Engineer: The target is a bacterial DUF3579 domain-containing protein: MHFRYLIESVTKSGARFRPSDWIDRLASWDATFDLHRLVFSDRLHPASLDGQKVLAIEPELQTQNPAMFDSVLQFVERNNLKIHIQYDDGRLEDYVPPSASVDTQADI

The starting binder is a nanobody: QVQLVETGGGLVQPGGSLKLSCAASGSTSSIIDTGWYRQAPGKQRELVATMFSNGATASEDSVKGRFTISRDNAKNTVYLQMNSLKPEDTAVYYCNAFVFYYDLRDYWGQGTQVTVSS

Here is the predicted structure of the unmutated complex.
């Protein structure tokens, strides 16, 4: 079953992060230029959830560009943004970050 | 750190032209897009045109056909060619760099005044 990550421009506490202009702008990082226009990739692209613009990350981004995938996920965690897993049938689950994310505190 | 310096503003008659420059320096390799914004007195800052890192461009509808954004990569400079200027184009024009390096940052220039007046 295929799935994707959906990132909202809203924190987990419900606060608005910033105007949603950042979604198209960040998605343009993986975009191409085709026929005189910006074409968003299949891996990192704007999407809609309940009428609101969100950033979609497809699982292929992690395999095809792991550095970009990791940096976007770190950005989500740093800003405490709401993130979901959406399955092919449209069902949503809350994303739970890996608990093994922090060996970095050892360097003081 | 990205530093942006705008030049090219001035006073011009309606129907005239100006070319704005935005020179970027510092850690410019992490810039995702460079944009021109403008702010007229008593109004909110609004996007005018965007240059994406892959070379794609976009312009606001109110300036399409009149303003053209371009880039010289050797000089790390983005330009805004403004033609057929109207009094409603009067504003301070700001350059913005959208940078992503494990977080989002916007860098802004100081602005350059454009005045269109008879």
């Amino acid at each position: 079953m295929h799935f994707r990550y959906l990132i909202e421009s809203v924190t987990k506490s419900g606060a608005r992060f910033r105007p949603s202009d950042w979604i198209d702008r960040l998605a343009s990082w993986d975009a191409t230029f085709d026929l005189h226009r910006l074409v968003f990739s299949d891996r990192l692209h704007p999407a809609s959830l309940d009428g609101q613009k969100v950033l979609a990350i497809e699982p292929e981004l992690q395999t095809q560009n792991p550095a970009m995938f990791d940096s976007v996920l770190q950005f989500v965690e740093r800003n405490n943004l709401k993130i979901h897993i959406q399955y092919d049938d449209g069902r949503l689950e809350d994303y739970v970050p890996p608990s093994a994310s922090v060996d970095t505190q050892a360097d003081i | 750190q990205v530093q942006l310096v705008e030049t090219g503003g001035g006073l011009v008659q309606p129907g005239g032209s100006l070319k704005l420059s935005c020179a970027a320096s510092g850690s410019t390799s992490s810039i995702i897009d460079t944009g021109w914004y403008r702010q007229a007195p008593g109004k909110q800052r609004e996007l005018v045109a965007t240059m994406f890192s892959n070379g794609a461009t976009a312009s606001e509808d109110s300036v399409k056909g009149r303003f053209t954004i371009s880039r010289d990569n050797a000089k790390n400079t983005v330009y805004l060619q403004m033609n057929s200027l109207k009094p409603e184009d009067t504003a301070v024009y700001y350059c913005n760099a959208f940078v992503f390096y494990y977080d989002l940052r916007d860098y802004w220039g100081q602005g350059t005044q454009v005045t269109v007046s008879s």

How does it sit?

Analyst: Every structure and outcome here is a prediction from modeled complexes, with nothing measured. Numbering is sequential along each chain, without an antibody scheme. The binder's CDR3 lays F98, F100 and L104 against a largely hydrophobic helical surface that includes target W22, L26, W29 and F75. Binder D33, D103 and D106 pair with target arginines, while CDR2 reaches the strand residues F33 and L38 of the target.

Engineer: The first trial makes the binder mutations D33S and F98S. What happens?

Analyst: D33 forms a salt bridge with target R25, and F98 rests against target W22 and R25. Predicted binding is far weaker, with no reliable pose. Serines offer neither charge nor aromatic surface, which probably leaves R25 poorly held.

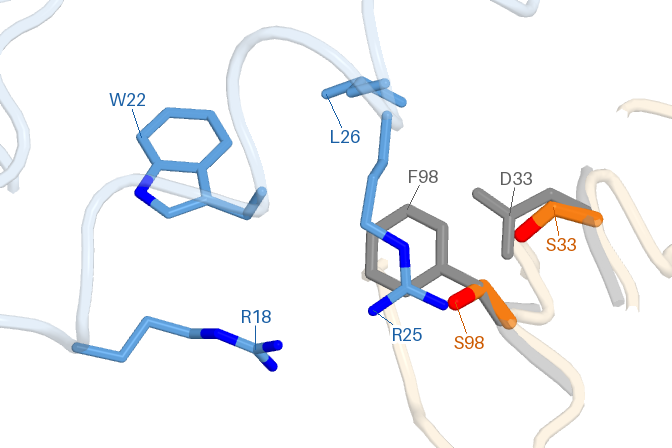
D33S and F98S overlaid on the earlier pose near target W22 and R25, with old side chains gray, new ones orange and target residues blue. The close-ups each come from a single predicted structure, whose polar contacts are dashed; the text counts only contacts that most of the models share.

Engineer: What about I32L with F98W?

Analyst: I32 touches target W29, and F98 lies against target W22 and R25. Predicted affinity decreases sharply, and placement becomes uncertain. Both residues stay hydrophobic, so shape or bulk may be the problem.

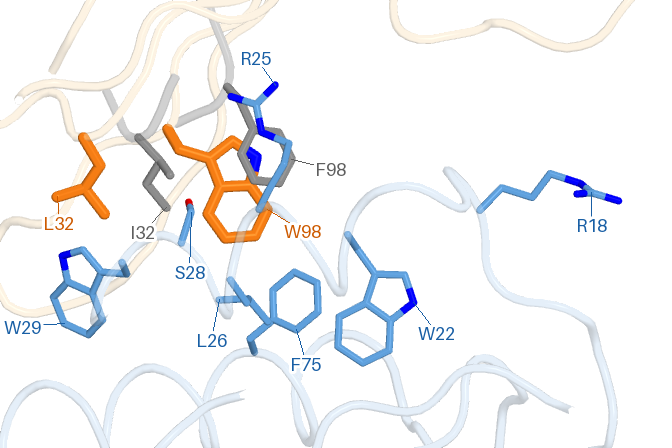
I32L and F98W near target W22, R25 and W29.

Engineer: And D33E with A56F?

Analyst: D33 pairs with target R25, while A56 meets target F33 and L38. This is predicted to be severely damaging, leaving no dependable pose. Glutamate keeps the charge, so its extra length or crowding by the phenylalanine could be responsible.

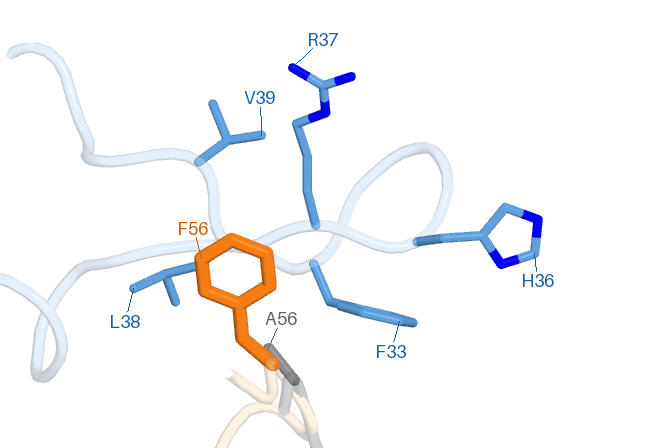
A56F overlaid on the earlier pose near target F33 and L38.

Engineer: How do I32P and D33R fare?

Analyst: They replace CDR1's contacts with target W29 and R25. Predicted binding is much weaker, and the complex is unresolved. Arginine would plausibly repel R25, and proline may distort the loop.

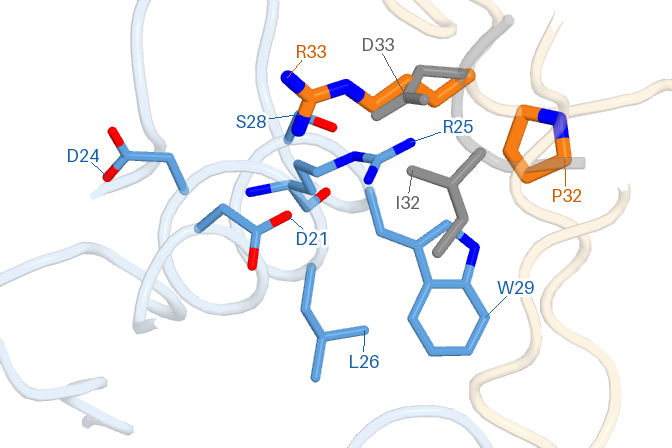
I32P and D33R overlaid on the earlier pose near target R25 and W29.

Engineer: Suppose we take D33Q and F100T.

Analyst: D33 holds target R25, and F100 sits among target L26, W29, S71, V72 and F75. Predicted affinity decreases steeply, without a trustworthy pose. Losing both a charge and a large hydrophobic side chain is a likely cause.

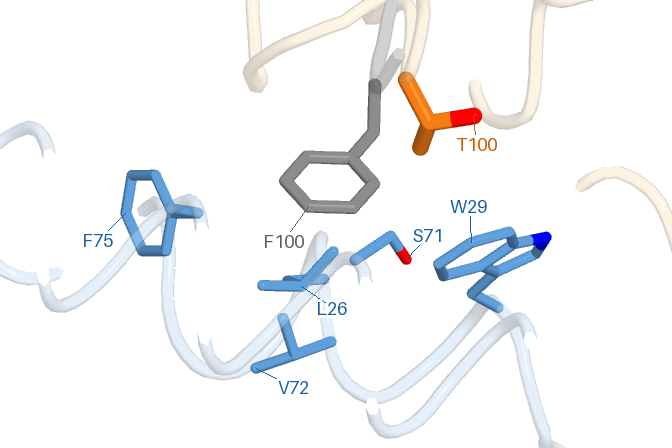
F100T overlaid on the earlier pose near target L26, W29, V72 and F75.

Engineer: What comes of A56F with L104Y?

Analyst: A56 adjoins target F33 and L38, and L104 touches target F17, W22 and F75. The pair is predicted to be highly damaging, with no clear docking. Either aromatic ring might exceed the available space.

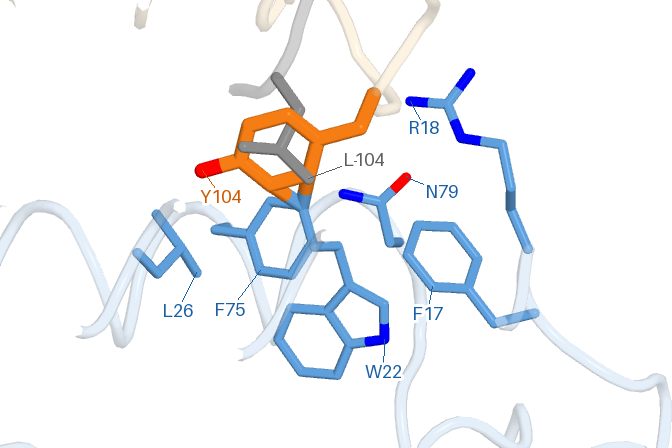
L104Y near target F17, W22 and F75.

Engineer: And F100Y with Y102R?

Analyst: F100 occupies the patch around target W29 and F75, and Y102 leans on target S71 and Q74. Predicted binding is far weaker, and no pose is convincing. Burying a hydroxyl may be costly, as may adding positive charge near the target's arginines.

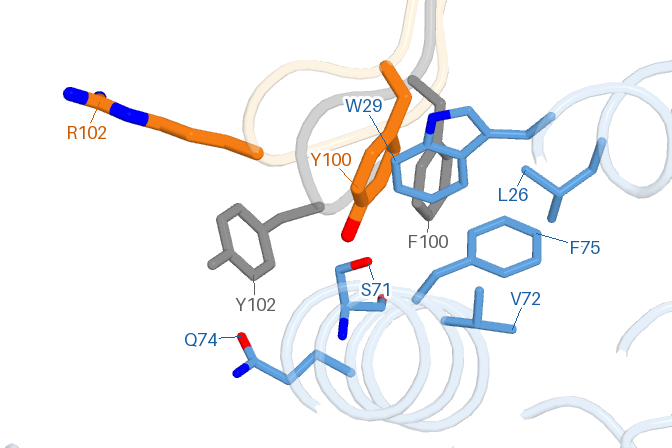
F100Y and Y102R overlaid on the earlier pose near target W29, S71, Q74 and F75.

Engineer: What about A56G with F100L?

Analyst: A56 contacts target F33 and L38, and F100 that same helical patch. Predicted affinity increases, so this becomes the parent sequence. G56 only grazes target F33, while L100 keeps target W29, S71, V72 and F75. Binder I32 gains target L26 and binder N54 settles against target T32, though binder Y102 loses target S71 and binder L104 loses target F17. Smaller side chains may allow closer seating, but neither mutation can take the credit alone.

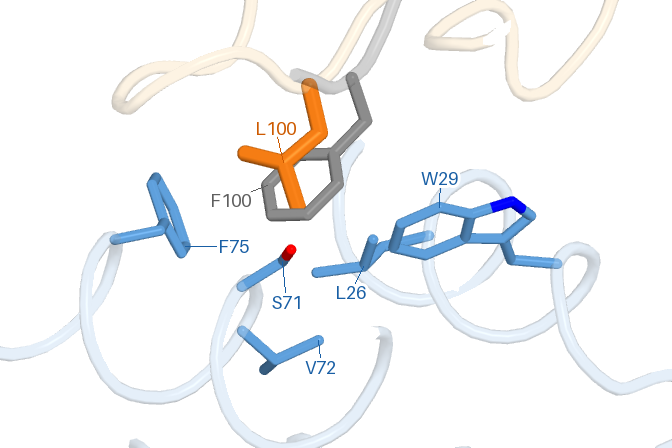
F100L among target L26, W29, S71, V72 and F75.

Engineer: From that parent, how do F98L and Y101W do?

Analyst: F98 touches target W22 and R25, whereas Y101 has no lasting contact. Predicted binding is weaker. L98 keeps R25 but loses W22, and W101 still engages nothing steadily, although binder F52 gains target F33. The smaller surface at 98 may explain the decline.

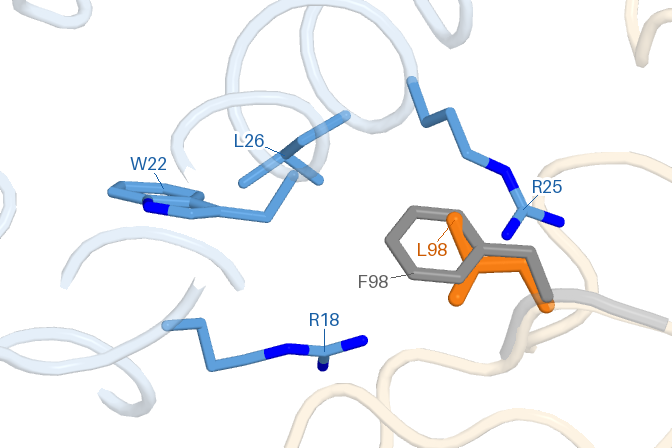
F98L near target W22 and R25.

Engineer: And F52V with G56M?

Analyst: F52 lies against target S28 and L38, and G56 skims target F33. These are predicted to be very damaging, with no credible pose. Valine may leave a gap while methionine crowds the strand.

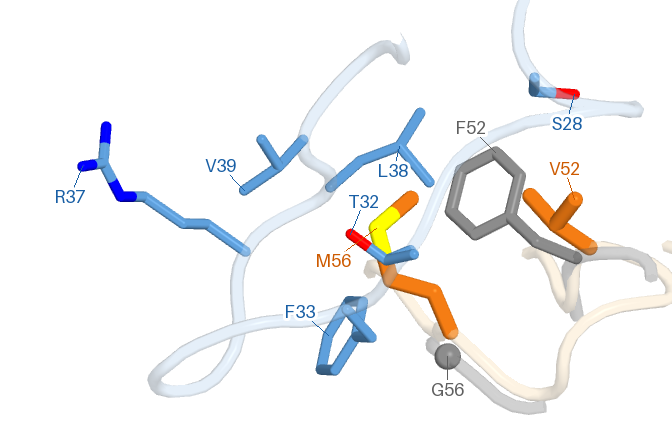
F52V and G56M overlaid on the earlier pose near target S28, F33 and L38.

Engineer: What do I32P and L104E do?

Analyst: I32 touches target L26 and W29, and L104 touches target W22 and F75. Predicted affinity decreases greatly, and the binder has no settled position. A charge between aromatic rings is probably unfavorable, and proline could again disturb CDR1.

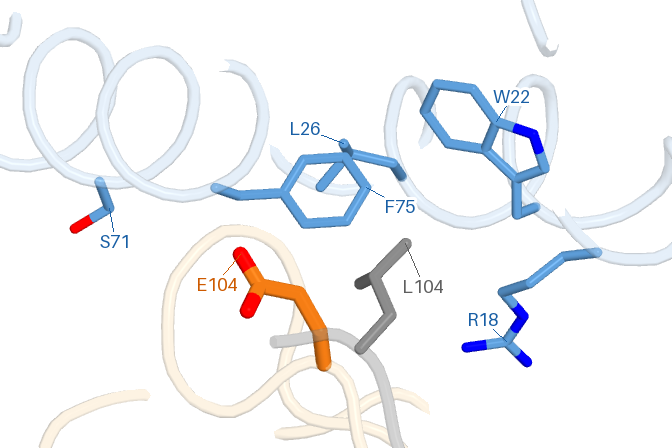
L104E overlaid on the earlier pose near target W22, L26 and F75.

Engineer: How about S30R with I32F?

Analyst: S30 has no stable partner, while I32 fits against target L26 and W29. Predicted binding is much weaker, and the pose is uncertain. The ring may be too large there, though the arginine's part is unknown.

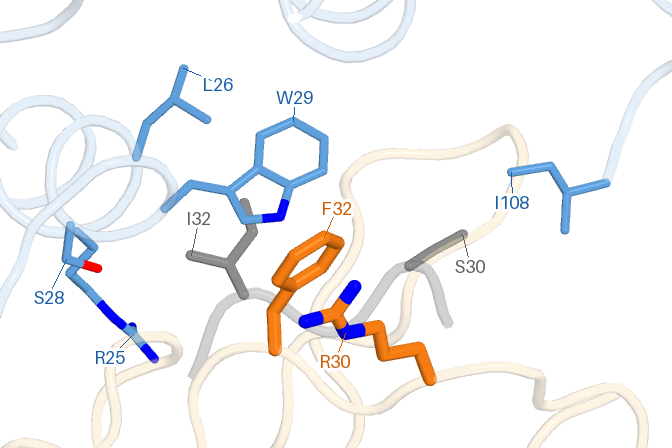
S30R and I32F overlaid on the earlier pose near target L26 and W29.

Engineer: And S27L with F98Y?

Analyst: S27, in CDR1, makes no consistent contact, and F98 meets target W22 and R25. The combination is predicted to be severely damaging and yields no reliable complex. The contacts do not reveal why.

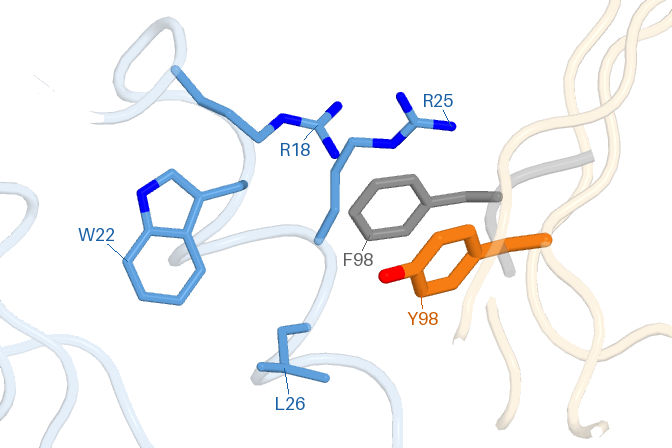
F98Y overlaid on the earlier pose near target W22 and R25.

Engineer: What follows from S30H with L104Y?

Analyst: S30 has no steady partner, and L104 sits against target W22 and F75. Predicted affinity decreases sharply. H30 finds no partner either, and Y104 trades those rings for target F17. Binder F98 and L100 gain target L26, but binder I32 loses it, and binder D103 loses its hydrogen bond to target N79. Tyrosine apparently fits poorly in leucine's place.

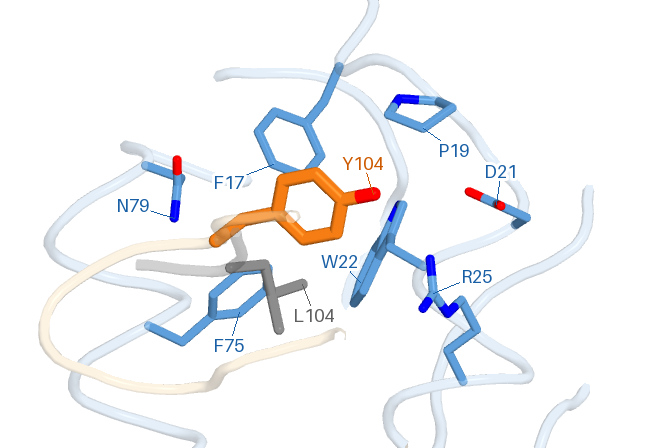
L104Y near target F17, W22, F75 and N79.

Engineer: What about N54M with Y102G?

Analyst: N54 hydrogen-bonds to the backbone of target A31 and T32, and Y102 now rests on target R78. The pair is predicted to be advantageous and becomes the parent sequence. M54 lies against A31, and G102 just brushes target Q74, F75 and R78. Binder F52 gains target F33, binder S53 gains target W29, and binder D103 takes over target R18 from binder D106, while binder F98 loses target W22. The loops may settle better, outweighing the lost hydrogen bonds.

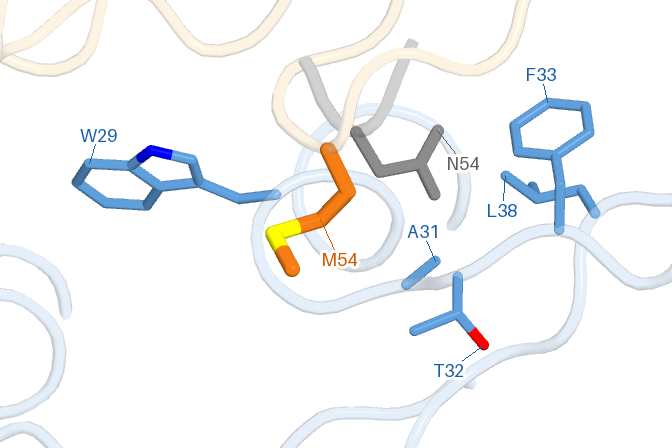
N54M near target W29, A31 and T32.

Engineer: From there, how do F52L and D106T fare?

Analyst: F52 contacts target S28, F33 and L38, and D106 forms a salt bridge with target R25. Predicted binding is weaker. T106 has no lasting contact, L52 exchanges S28 for target A31 and T32, and binder S53 and M54 lose target W29 and A31, respectively. The missing salt bridge or the rearranged CDR2 could account for it.

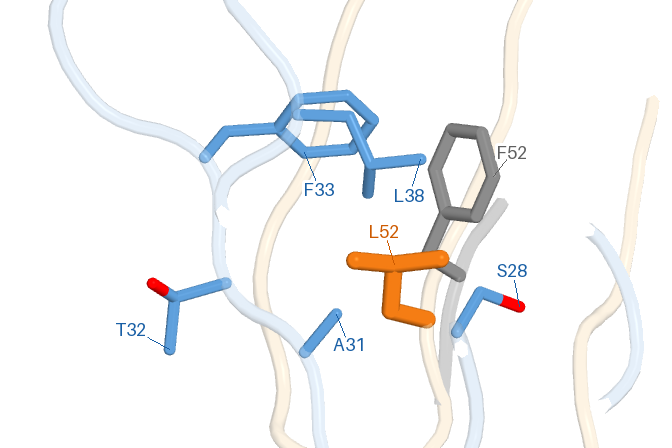
F52L near target S28, A31, T32, F33 and L38.

Engineer: And L100K with L104F?

Analyst: L100 touches target W29, S71, V72 and F75. L104 touches target W22, L26 and F75, and its backbone hydrogen-bonds to target R18. Predicted affinity decreases heavily, and the pose shifts. K100 moves to target F17, while F104 meets target F17, D21, W22 and F75. Several CDR1 and CDR2 contacts vanish. Lysine's charge probably cannot be accommodated in the hydrophobic patch.

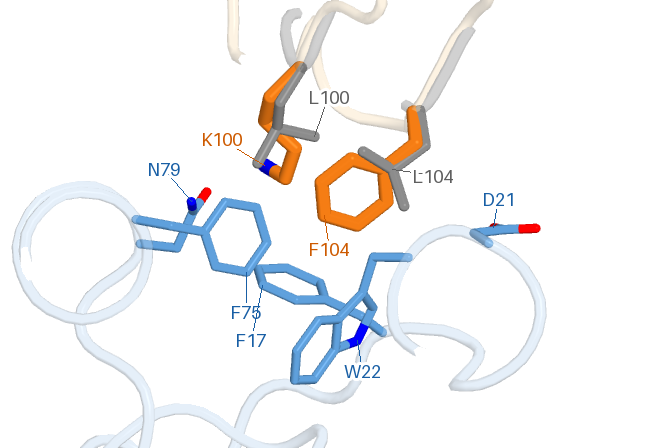
L100K and L104F near target F17, W22 and F75, with the old binder overlaid on the new pose.

Engineer: What happens when S30R and F98Y come together?

Analyst: S30 now grazes target W29, and F98 lies along target R25. This is predicted to be damaging. R30 hydrogen-bonds to target S71 and Y98 keeps R25, so the contacts leave the decline unexplained. A new hydrogen bond need not mean stronger predicted binding.

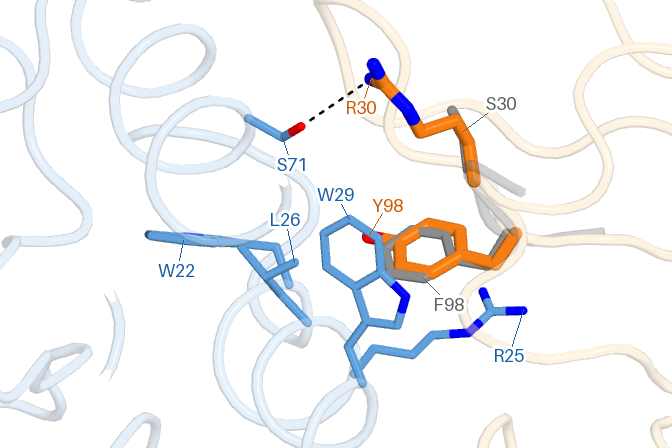
S30R and F98Y near target R25, W29 and S71.

Engineer: And M54L with L100I?

Analyst: M54 rests on target A31, and L100 on target W29, S71, V72 and F75. Predicted binding is stronger, making this the parent sequence. L54 now touches target D30, and I100 keeps leucine's partners. A subtly better fit is plausible, but the contacts do not show which mutation supplies it.

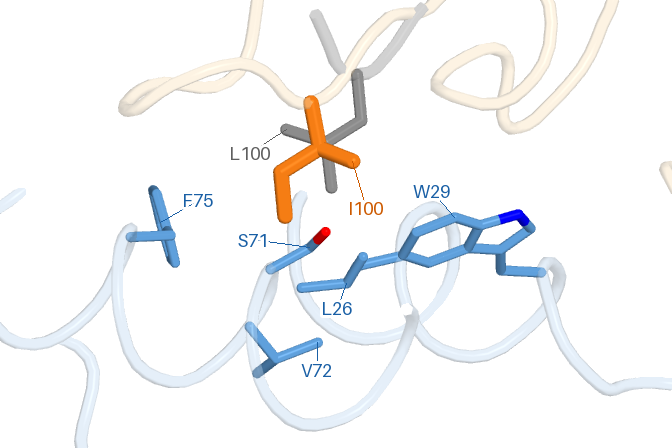
L100I among target L26, W29, S71, V72 and F75.

Engineer: Which design is best overall?

Analyst: That last one, carrying N54L, A56G, F100I and Y102G relative to the start. Its predicted binding is far stronger than the starting design's, and its interface is modeled with confidence. Its sequence is: QVQLVETGGGLVQPGGSLKLSCAASGSTSSIIDTGWYRQAPGKQRELVATMFSLGGTASEDSVKGRFTISRDNAKNTVYLQMNSLKPEDTAVYYCNAFVIYGDLRDYWGQGTQVTVSS

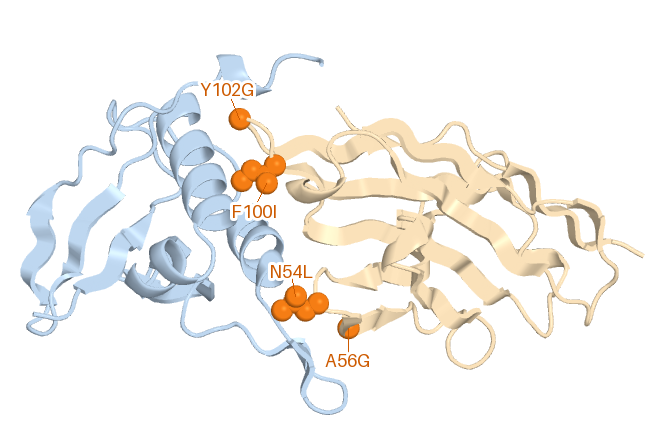
The final complex, with the target pale blue, the binder pale orange and side chains that differ from the start as orange spheres.

Engineer: So what does this target want from a binder?

Analyst: Mutations came in pairs, so preferences at single positions are inferences. The predictions favor branched aliphatic side chains on the helical surface: binder I32 against target L26 and W29, I100 against target W29, V72 and F75, and L104 against target W22, L26 and F75. They favor surrounding target R25 with binder D33, N96, F98 and D106, while binder D103 engages target R18 and N79. In CDR2, they favor F52 against target F33 and L38, S53 hydrogen-bonded to the backbone of target W29, and a hydrophobic residue at 54. Glycine suits binder positions 56 and 102.

They argue against charged or polar side chains at binder positions 100 and 104, aromatic rings at 32 and 104, proline at 32, bulk at 56, and replacing D33, F52, F98 or D106.